Nanobody design against a Malassezia COX assembly mitochondrial protein

Our target was the COX assembly mitochondrial protein from Malassezia: MSSENKSRVMSNREYDRFLKDKKLEAFKRCDPLVQEFVHCSQNRLLSVAWACRQQNRNMFNCLREYMSDEAMAKAEKEYLDKNRPSS

The starting nanobody, numbered sequentially like the target, was: QVQLQESGGGLVQAGGSLRLSCAASGRPSDIPLSGWYRQAPGKERELVATIFLFDFTRYADSVRGRFTIARDNAKNTVYLQMNSLNPEDTAVYYCNAFSVNIQKRKSYLYWGQGTQVTVSS

The predicted pose of the binder on its target:
Amino acid sequence: MSSENKSRVMSNREYDRFLKDKKLEAFKRCDPLVQEFVHCSQNRLLSVAWACRQQNRNMFNCLREYMSDEAMAKAEKEYLDKNRPSS
Amino acid sequence: QVQLQESGGGLVQAGGSLRLSCAASGRPSDIPLSGWYRQAPGKERELVATIFLFDFTRYADSVRGRFTIARDNAKNTVYLQMNSLNPEDTAVYYCNAFSVNIQKRKSYLYWGQGTQVTVSS
Repeated sequence: MSSENKSRVMSNREYDRFLKDKKLEAFKRCDPLVQEFVHCSQNRLLSVAWACRQQNRNMFNCLREYMSDEAMAKAEKEYLDKNRPSS
Repeated sequence: QVQLQESGGGLVQAGGSLRLSCAASGRPSDIPLSGWYRQAPGKERELVATIFLFDFTRYADSVRGRFTIARDNAKNTVYLQMNSLNPEDTAVYYCNAFSVNIQKRKSYLYWGQGTQVTVSS
């Protein structure tokens, strides 16, 4: 029996594109917090991790909301449901 | 581990154009956010433009419509095309590159050493 039934997995190229799109969405959603961290860091020579720790934390918390393992698993399922429905 | 090298600065007459380049070397395989900042004498460094990947861009109000940021992934280079320059654009221009690893909770922020742009009237 042919095993060409359509698998609900992405090719490497498709997954790379999906991942890039998800990164773009996350950075767009978190842009104000990313810019606050970059701004905080621009004049720090030695102590960026300490001096900008709150801005760093705020940025990561925002990005993680969209890019955690759980969020990415949900996004992948939604992508496959839309683009490869199993009807 | 990433090194950034700006080039393309110099002296130009008001109304002229310059194109700045920011070449990344080392191991720059995934740097999603890059930007250009500038610092005039006696002022704080300010945002000029940012680009995420190659299509999400942001500009300071003072340069919108005159400056264009673009990325060439094949060359690991980010460009700033500056048109209709005026003396207020005179500054040292710095590029940066920013990446994050969510799983390791690490951020990577690199700055170039700057290139001087001088616009004479």

All structures and outcomes here were predicted by a model, and none was verified by measurement.

The first design was R58K+I102Y. The binder's R58 had formed a salt bridge with the target's D31, and I102, in CDR3, had rested against target residues F60, L63, R64 and M67. The predicted interface was worse than that of the starting nanobody, which remained the running best. No reliable pose emerged, so contacts could not explain the loss.

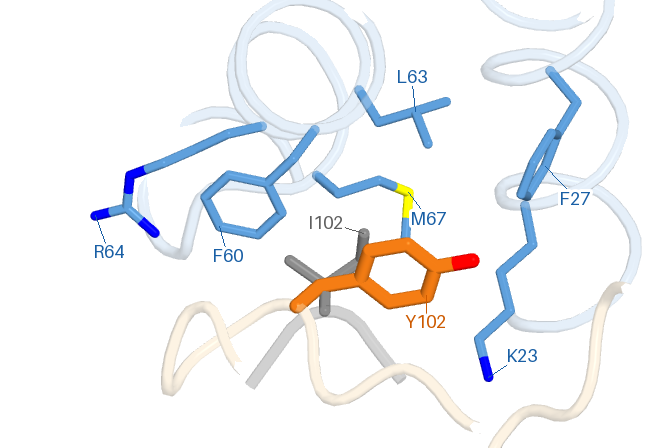
I102Y near target F60, L63, R64 and M67, with the old side chain gray, the new one orange and target residues blue. Dashes in these pictures mark polar contacts in a single prediction; the text counts only contacts that most of the models share.

Next came P32A+F52Y. In CDR1, P32 had grazed target F27, while F52 in CDR2 had lain against target K23, L24 and F27. With these swaps the nanobody ended up a stronger predicted binder and became the running best. A32 settled against target F27, and Y52 met F27, D31 and V34, hydrogen bonding to D31 and Q35. Tyrosine probably suited this mixed surface by offering both a ring and a hydroxyl, though either swap could have brought the gain.

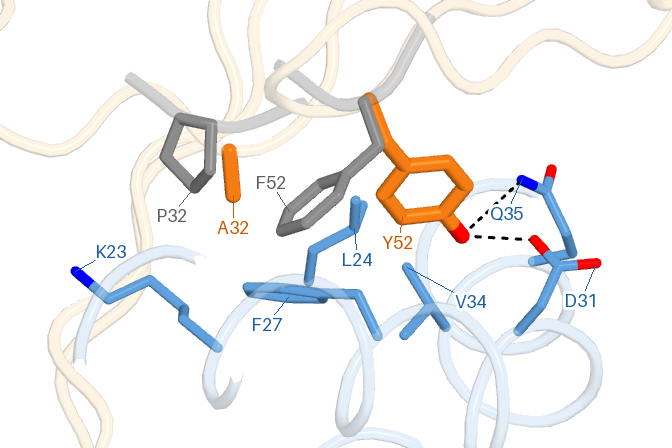
F52Y and P32A beside target F27, D31, V34 and Q35.

In F54T+N96L+I102L, the old F54 had touched target K20 and L24, N96 had brushed V38, and I102 had contacted F27, L63, R64 and M67. Together the swaps improved predicted binding, and all were carried forward. L102 lay against target F60, L63 and M67, while T54 and L96 found no lasting partner. Elsewhere, binder T50 gained a hydrogen bond to target Q35 and binder Y37 met target V38, so the benefit may have been indirect.

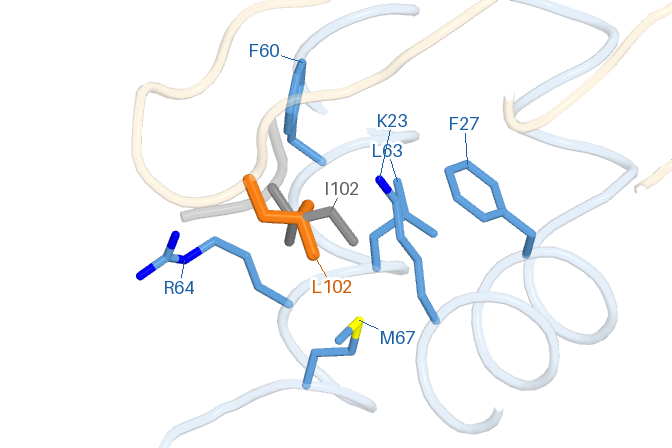
I102L among target F27, F60, L63, R64 and M67.

Then came L53S+L102I, which put isoleucine back at 102. Binder L53 had leaned on target L24, and L102 on target F60, L63 and M67. In the modelled complex, this variant bound more favorably than the running best and replaced it. S53 only skimmed target F27, but its neighbor T54 now nestled against K23 and F27. I102 contacted target L63, R64 and M67, with a backbone hydrogen bond to R64. The smaller serine may have let CDR2 settle differently, though its share was not isolated.

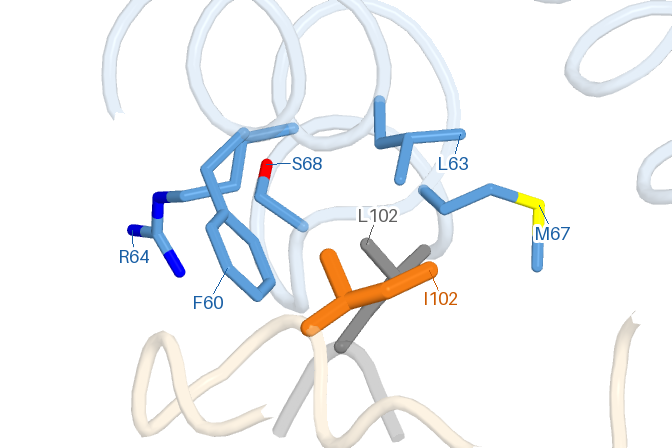
L102I beside target F60, L63, R64 and M67.

The next design was R58S+Q103W+R105S. Binder R58 had paired with target D31. In CDR3, Q103 had hydrogen bonded to target R64, D69 and the backbone of M67, while R105 had lain against F60 and R64 and bonded to N61. The predicted interface was far worse than that of the running best, and the swaps were dropped. S58 lost the salt bridge, W103 merely rested on target M67, and S105 touched F60 and bonded to R64. Giving up so much polar pairing probably outweighed anything the new ring offered.

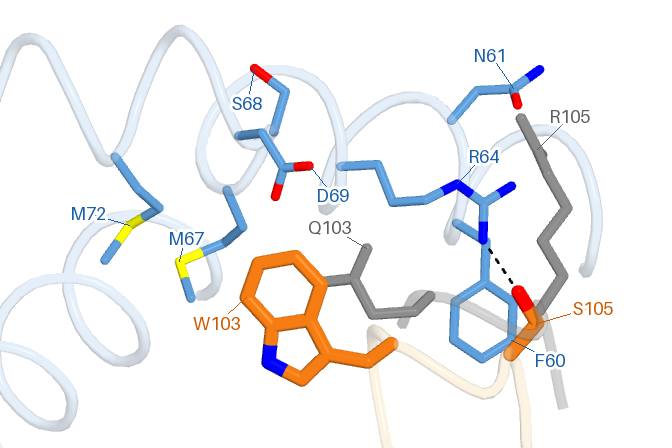
Q103W and R105S near target F60, N61, R64, M67 and D69.

F56A+I102W changed binder F56, which had covered target K28 and D31, and I102, which had sat against L63, R64 and M67. The nanobody ended up a much weaker predicted binder, so neither swap stayed. A56 kept only target K28. W102 reached across to target K23 and F27 but lost R64, while binder T54 lost its own hold on K23 and F27. The bulky tryptophan may have competed with CDR2 for that surface.

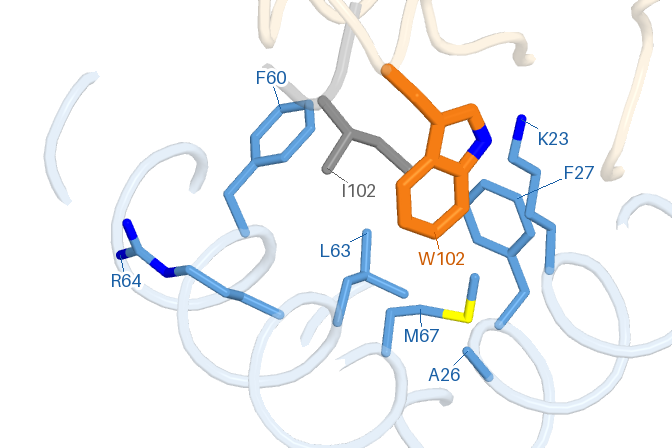
I102W among target K23, F27, L63, R64 and M67.

In T54F+S99D+L109F, binder T54 had contacted target K23, L24 and F27, S99 had lacked a regular partner, and L109 had touched V38. The combination impaired predicted binding and was set aside. D99 formed a salt bridge with target K23, and F109 spread over F37, V38 and S41. But F54 only grazed the target, and binder I102 and Q103 lost their backbone hydrogen bonds to target R64. The new contacts apparently did not repay those losses.

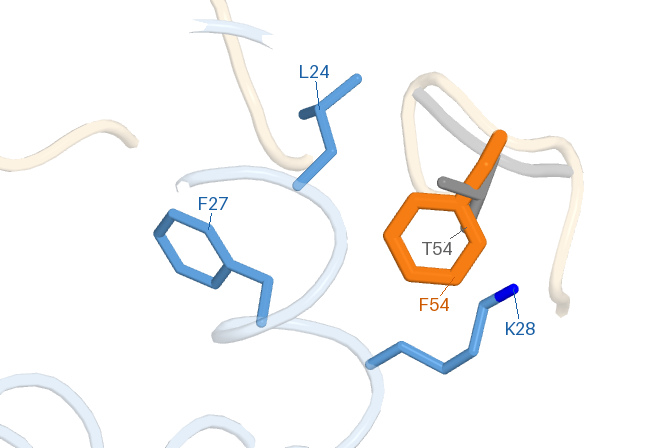
T54F near target L24, F27 and K28, with the old binder laid onto the new pose.

Y52R+R105P followed. Binder Y52 had lain on target F27, D31 and V34, hydrogen bonding to D31, and R105 had engaged F60, N61 and R64. The variant was predicted to bind far less favorably than the running best and was discarded. The model could not place it with confidence. Losing an aromatic ring and constraining CDR3 with proline were both plausible costs, but no contacts were available to test either idea.

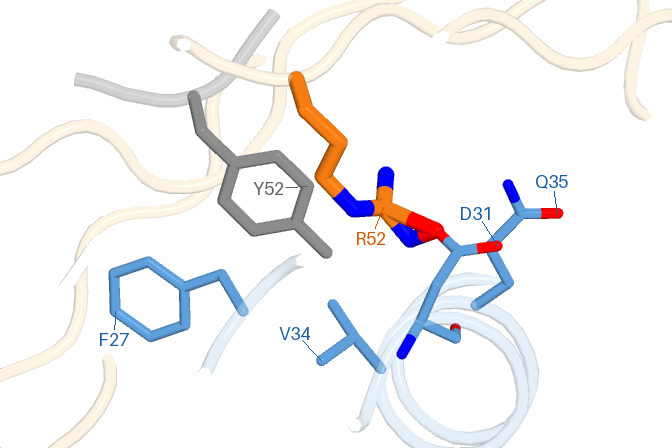
Y52R beside target F27, D31, V34 and Q35.

Y52F+Q103E altered the binder tyrosine that had bonded to target D31 and the glutamine that had bonded to R64, M67 and D69. Its computed interface was far poorer, and the running best stood. F52 still touched target F27 and D31, without the hydrogen bond, while E103 made no lasting contact. Glutamate resembles glutamine in shape, but its charged side chain cannot donate hydrogen bonds and was probably repelled by target D69.

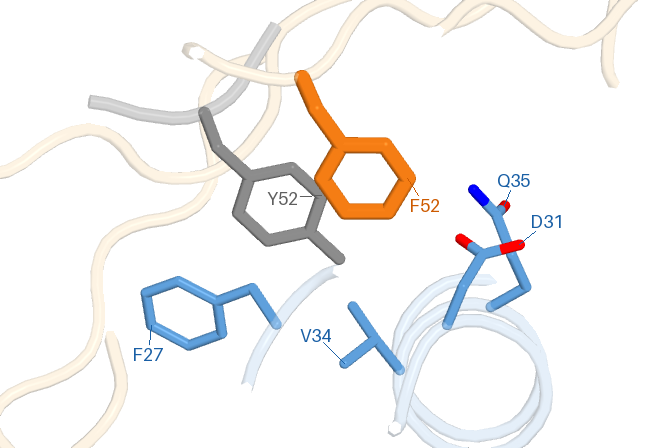
Y52F against target F27, D31, V34 and Q35.

In L33I+V100L+R105P, binder L33 had skimmed target V34, Q35 and V38, V100 had touched F60, and R105 had engaged F60, N61 and R64. These swaps left a weaker predicted binder and were not kept. I33 met target V34, L100 added L63, and P105 still rested on F60 and R64. However, the bond to target N61 was gone, as were the hydrogen bonds from binder I102 and Q103 to R64. Extra hydrophobic contact seemingly failed to make up for a disturbed CDR3.

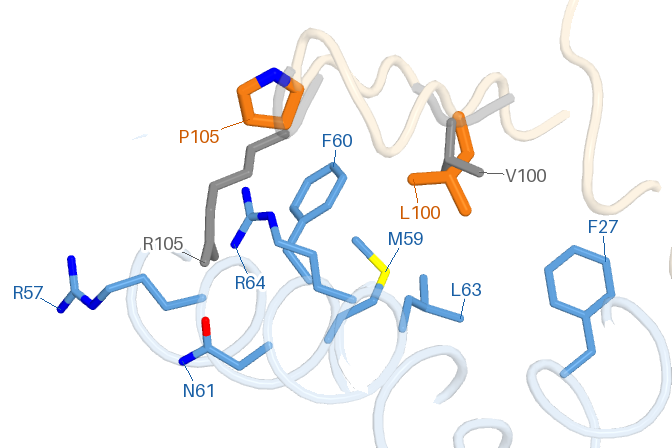
R105P and V100L near target F60, N61, L63 and R64.

Next was Y52F+R105S, at two binder residues that had hydrogen bonded to target D31 and N61, respectively. The pair severely impaired predicted binding and was dropped. There was no trustworthy pose to inspect. Weakening polar anchors in two loops at once might have been responsible, but that remained a guess.

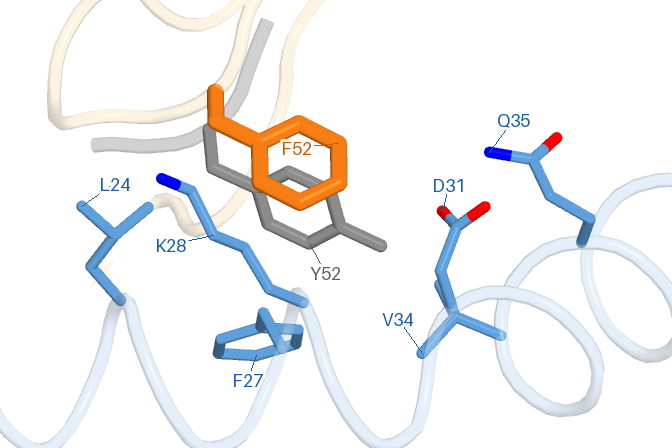
Y52F with target L24, F27, K28, D31, V34 and Q35.

In T50V+N101Y, binder T50 had hydrogen bonded to target Q35, and N101 had brushed F60. The variant was computed to bind less favorably than the running best, which stayed in place. V50 scarcely reached target Q35, and Y101 still only brushed F60. Valine has a methyl where threonine has a hydroxyl, so the missing hydrogen bond was a likely cost, even though binder D55 gained a salt bridge with target K20.

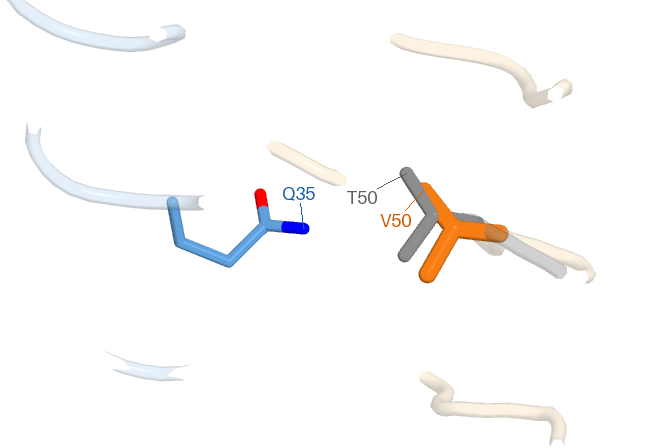
T50V beside target Q35.

L33Y+S53N changed two lightly engaged binder residues, L33 near target V34, Q35 and V38, and S53 near F27. The predicted interface was much worse than that of the running best, and both swaps were rejected. Y33 pressed against target V34 and Q35 and hydrogen bonded to Q35, while N53 grazed K20. Meanwhile, binder T50 lost its bond to Q35, and binder Y52 lost V34. The new tyrosine may simply have displaced its neighbors from their partners.

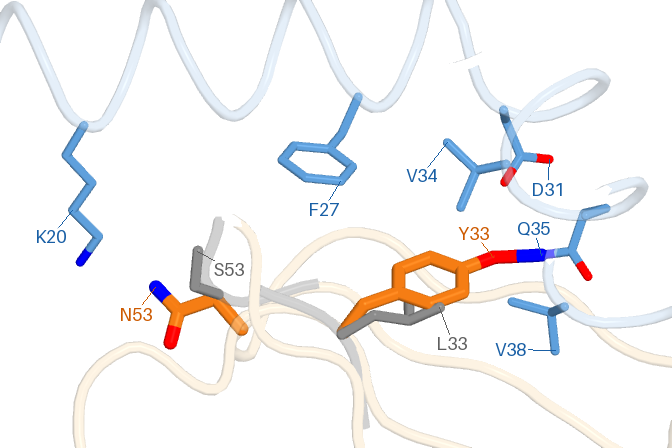
L33Y and S53N near target K20, F27, V34 and Q35.

Then came T50S+L96V+F98N. Binder T50 had bonded to target Q35, L96 had skimmed V38, and F98 had nestled among V34, F37 and M59. The nanobody ended up a far weaker predicted binder, and the running best was retained. No dependable pose showed why, although a small polar asparagine would be expected to suit that hydrophobic patch poorly.

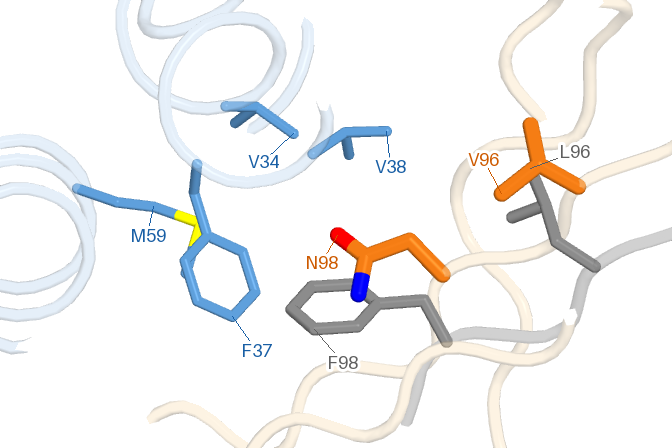
F98N and L96V beside target V34, F37, V38 and M59.

In F98Y+S107A+L109F, binder F98 had occupied that same patch, S107 had touched target F60, and L109 had touched V38. The swaps greatly impaired computed binding and were not adopted. Y98 left target V34 and M59 for V38 and S41, hydrogen bonding to S41. A107 contacted target F37 and F60, F109 met F37 and V48, and binder Q103 lost part of its network. The added hydroxyl and bulk may have shifted CDR3 out of position.

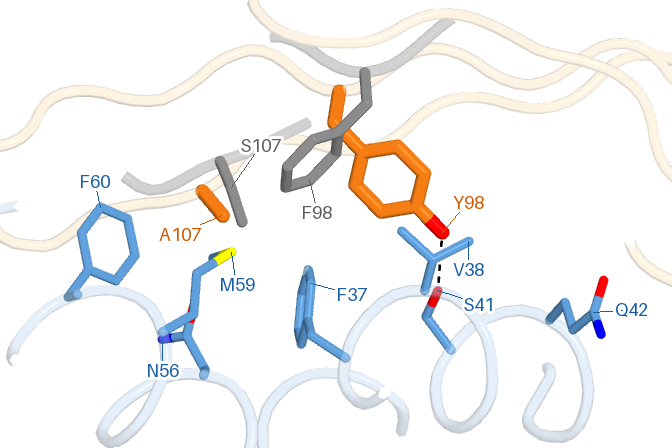
F98Y and S107A among target F37, V38, S41, M59 and F60.

T54Y+R105G replaced the binder threonine that had rested on target K23, L24 and F27 and the arginine that had engaged F60, N61 and R64. This variant was predicted to bind less favorably than the running best and was left behind. Y54 only grazed target K20, G105 hardly reached F60 and R64, and binder I102 and Q103 lost their backbone bonds to R64. The ring probably fitted poorly, and glycine may have loosened the loop.

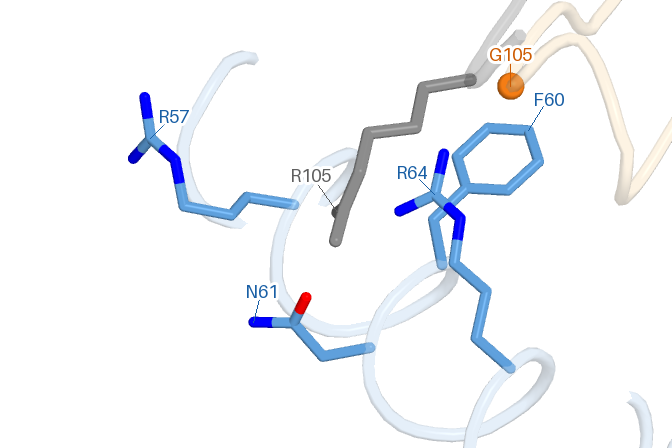
R105G near target R57, F60, N61 and R64.

The best design overall was therefore the one reached with L53S+L102I. It differed from the start by P32A+F52Y+L53S+F54T+N96L and was predicted to bind far better. Its sequence was: QVQLQESGGGLVQAGGSLRLSCAASGRPSDIALSGWYRQAPGKERELVATIYSTDFTRYADSVRGRFTIARDNAKNTVYLQMNSLNPEDTAVYYCLAFSVNIQKRKSYLYWGQGTQVTVSS

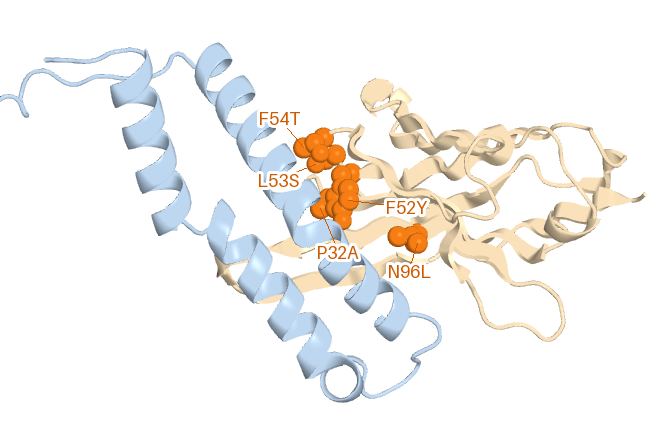
The whole final complex, with the target pale blue, the binder pale orange and side chains that differ from the start as orange spheres.

So what did this target want? Because swaps always came in groups, each preference was an inference. In the binder's CDR2, the predictions favored hydroxyls on T50 and Y52 for target Q35 and D31, an aromatic F56 over K28, and a positive R58 opposite D31. They also favored small side chains at binder positions 32, 53 and 54, around target F27.

In CDR3, they favored a nonpolar ring at 98 against target V34, F37 and M59, and modest aliphatic side chains at 100, 102 and 109. Binder Q103 and R105 supplied hydrogen bonds along the target stretch from N61 to D69, with R105 favored despite the nearby positive charge of target R64. Framework residues Y37, R45 and W111 completed the interface around target Q42.

The predictions argued against aromatic rings at binder positions 33, 54, 102 and 109, polar groups at 98, a negative charge at 103, and new contacts bought at the expense of the backbone hydrogen bonds to target R64.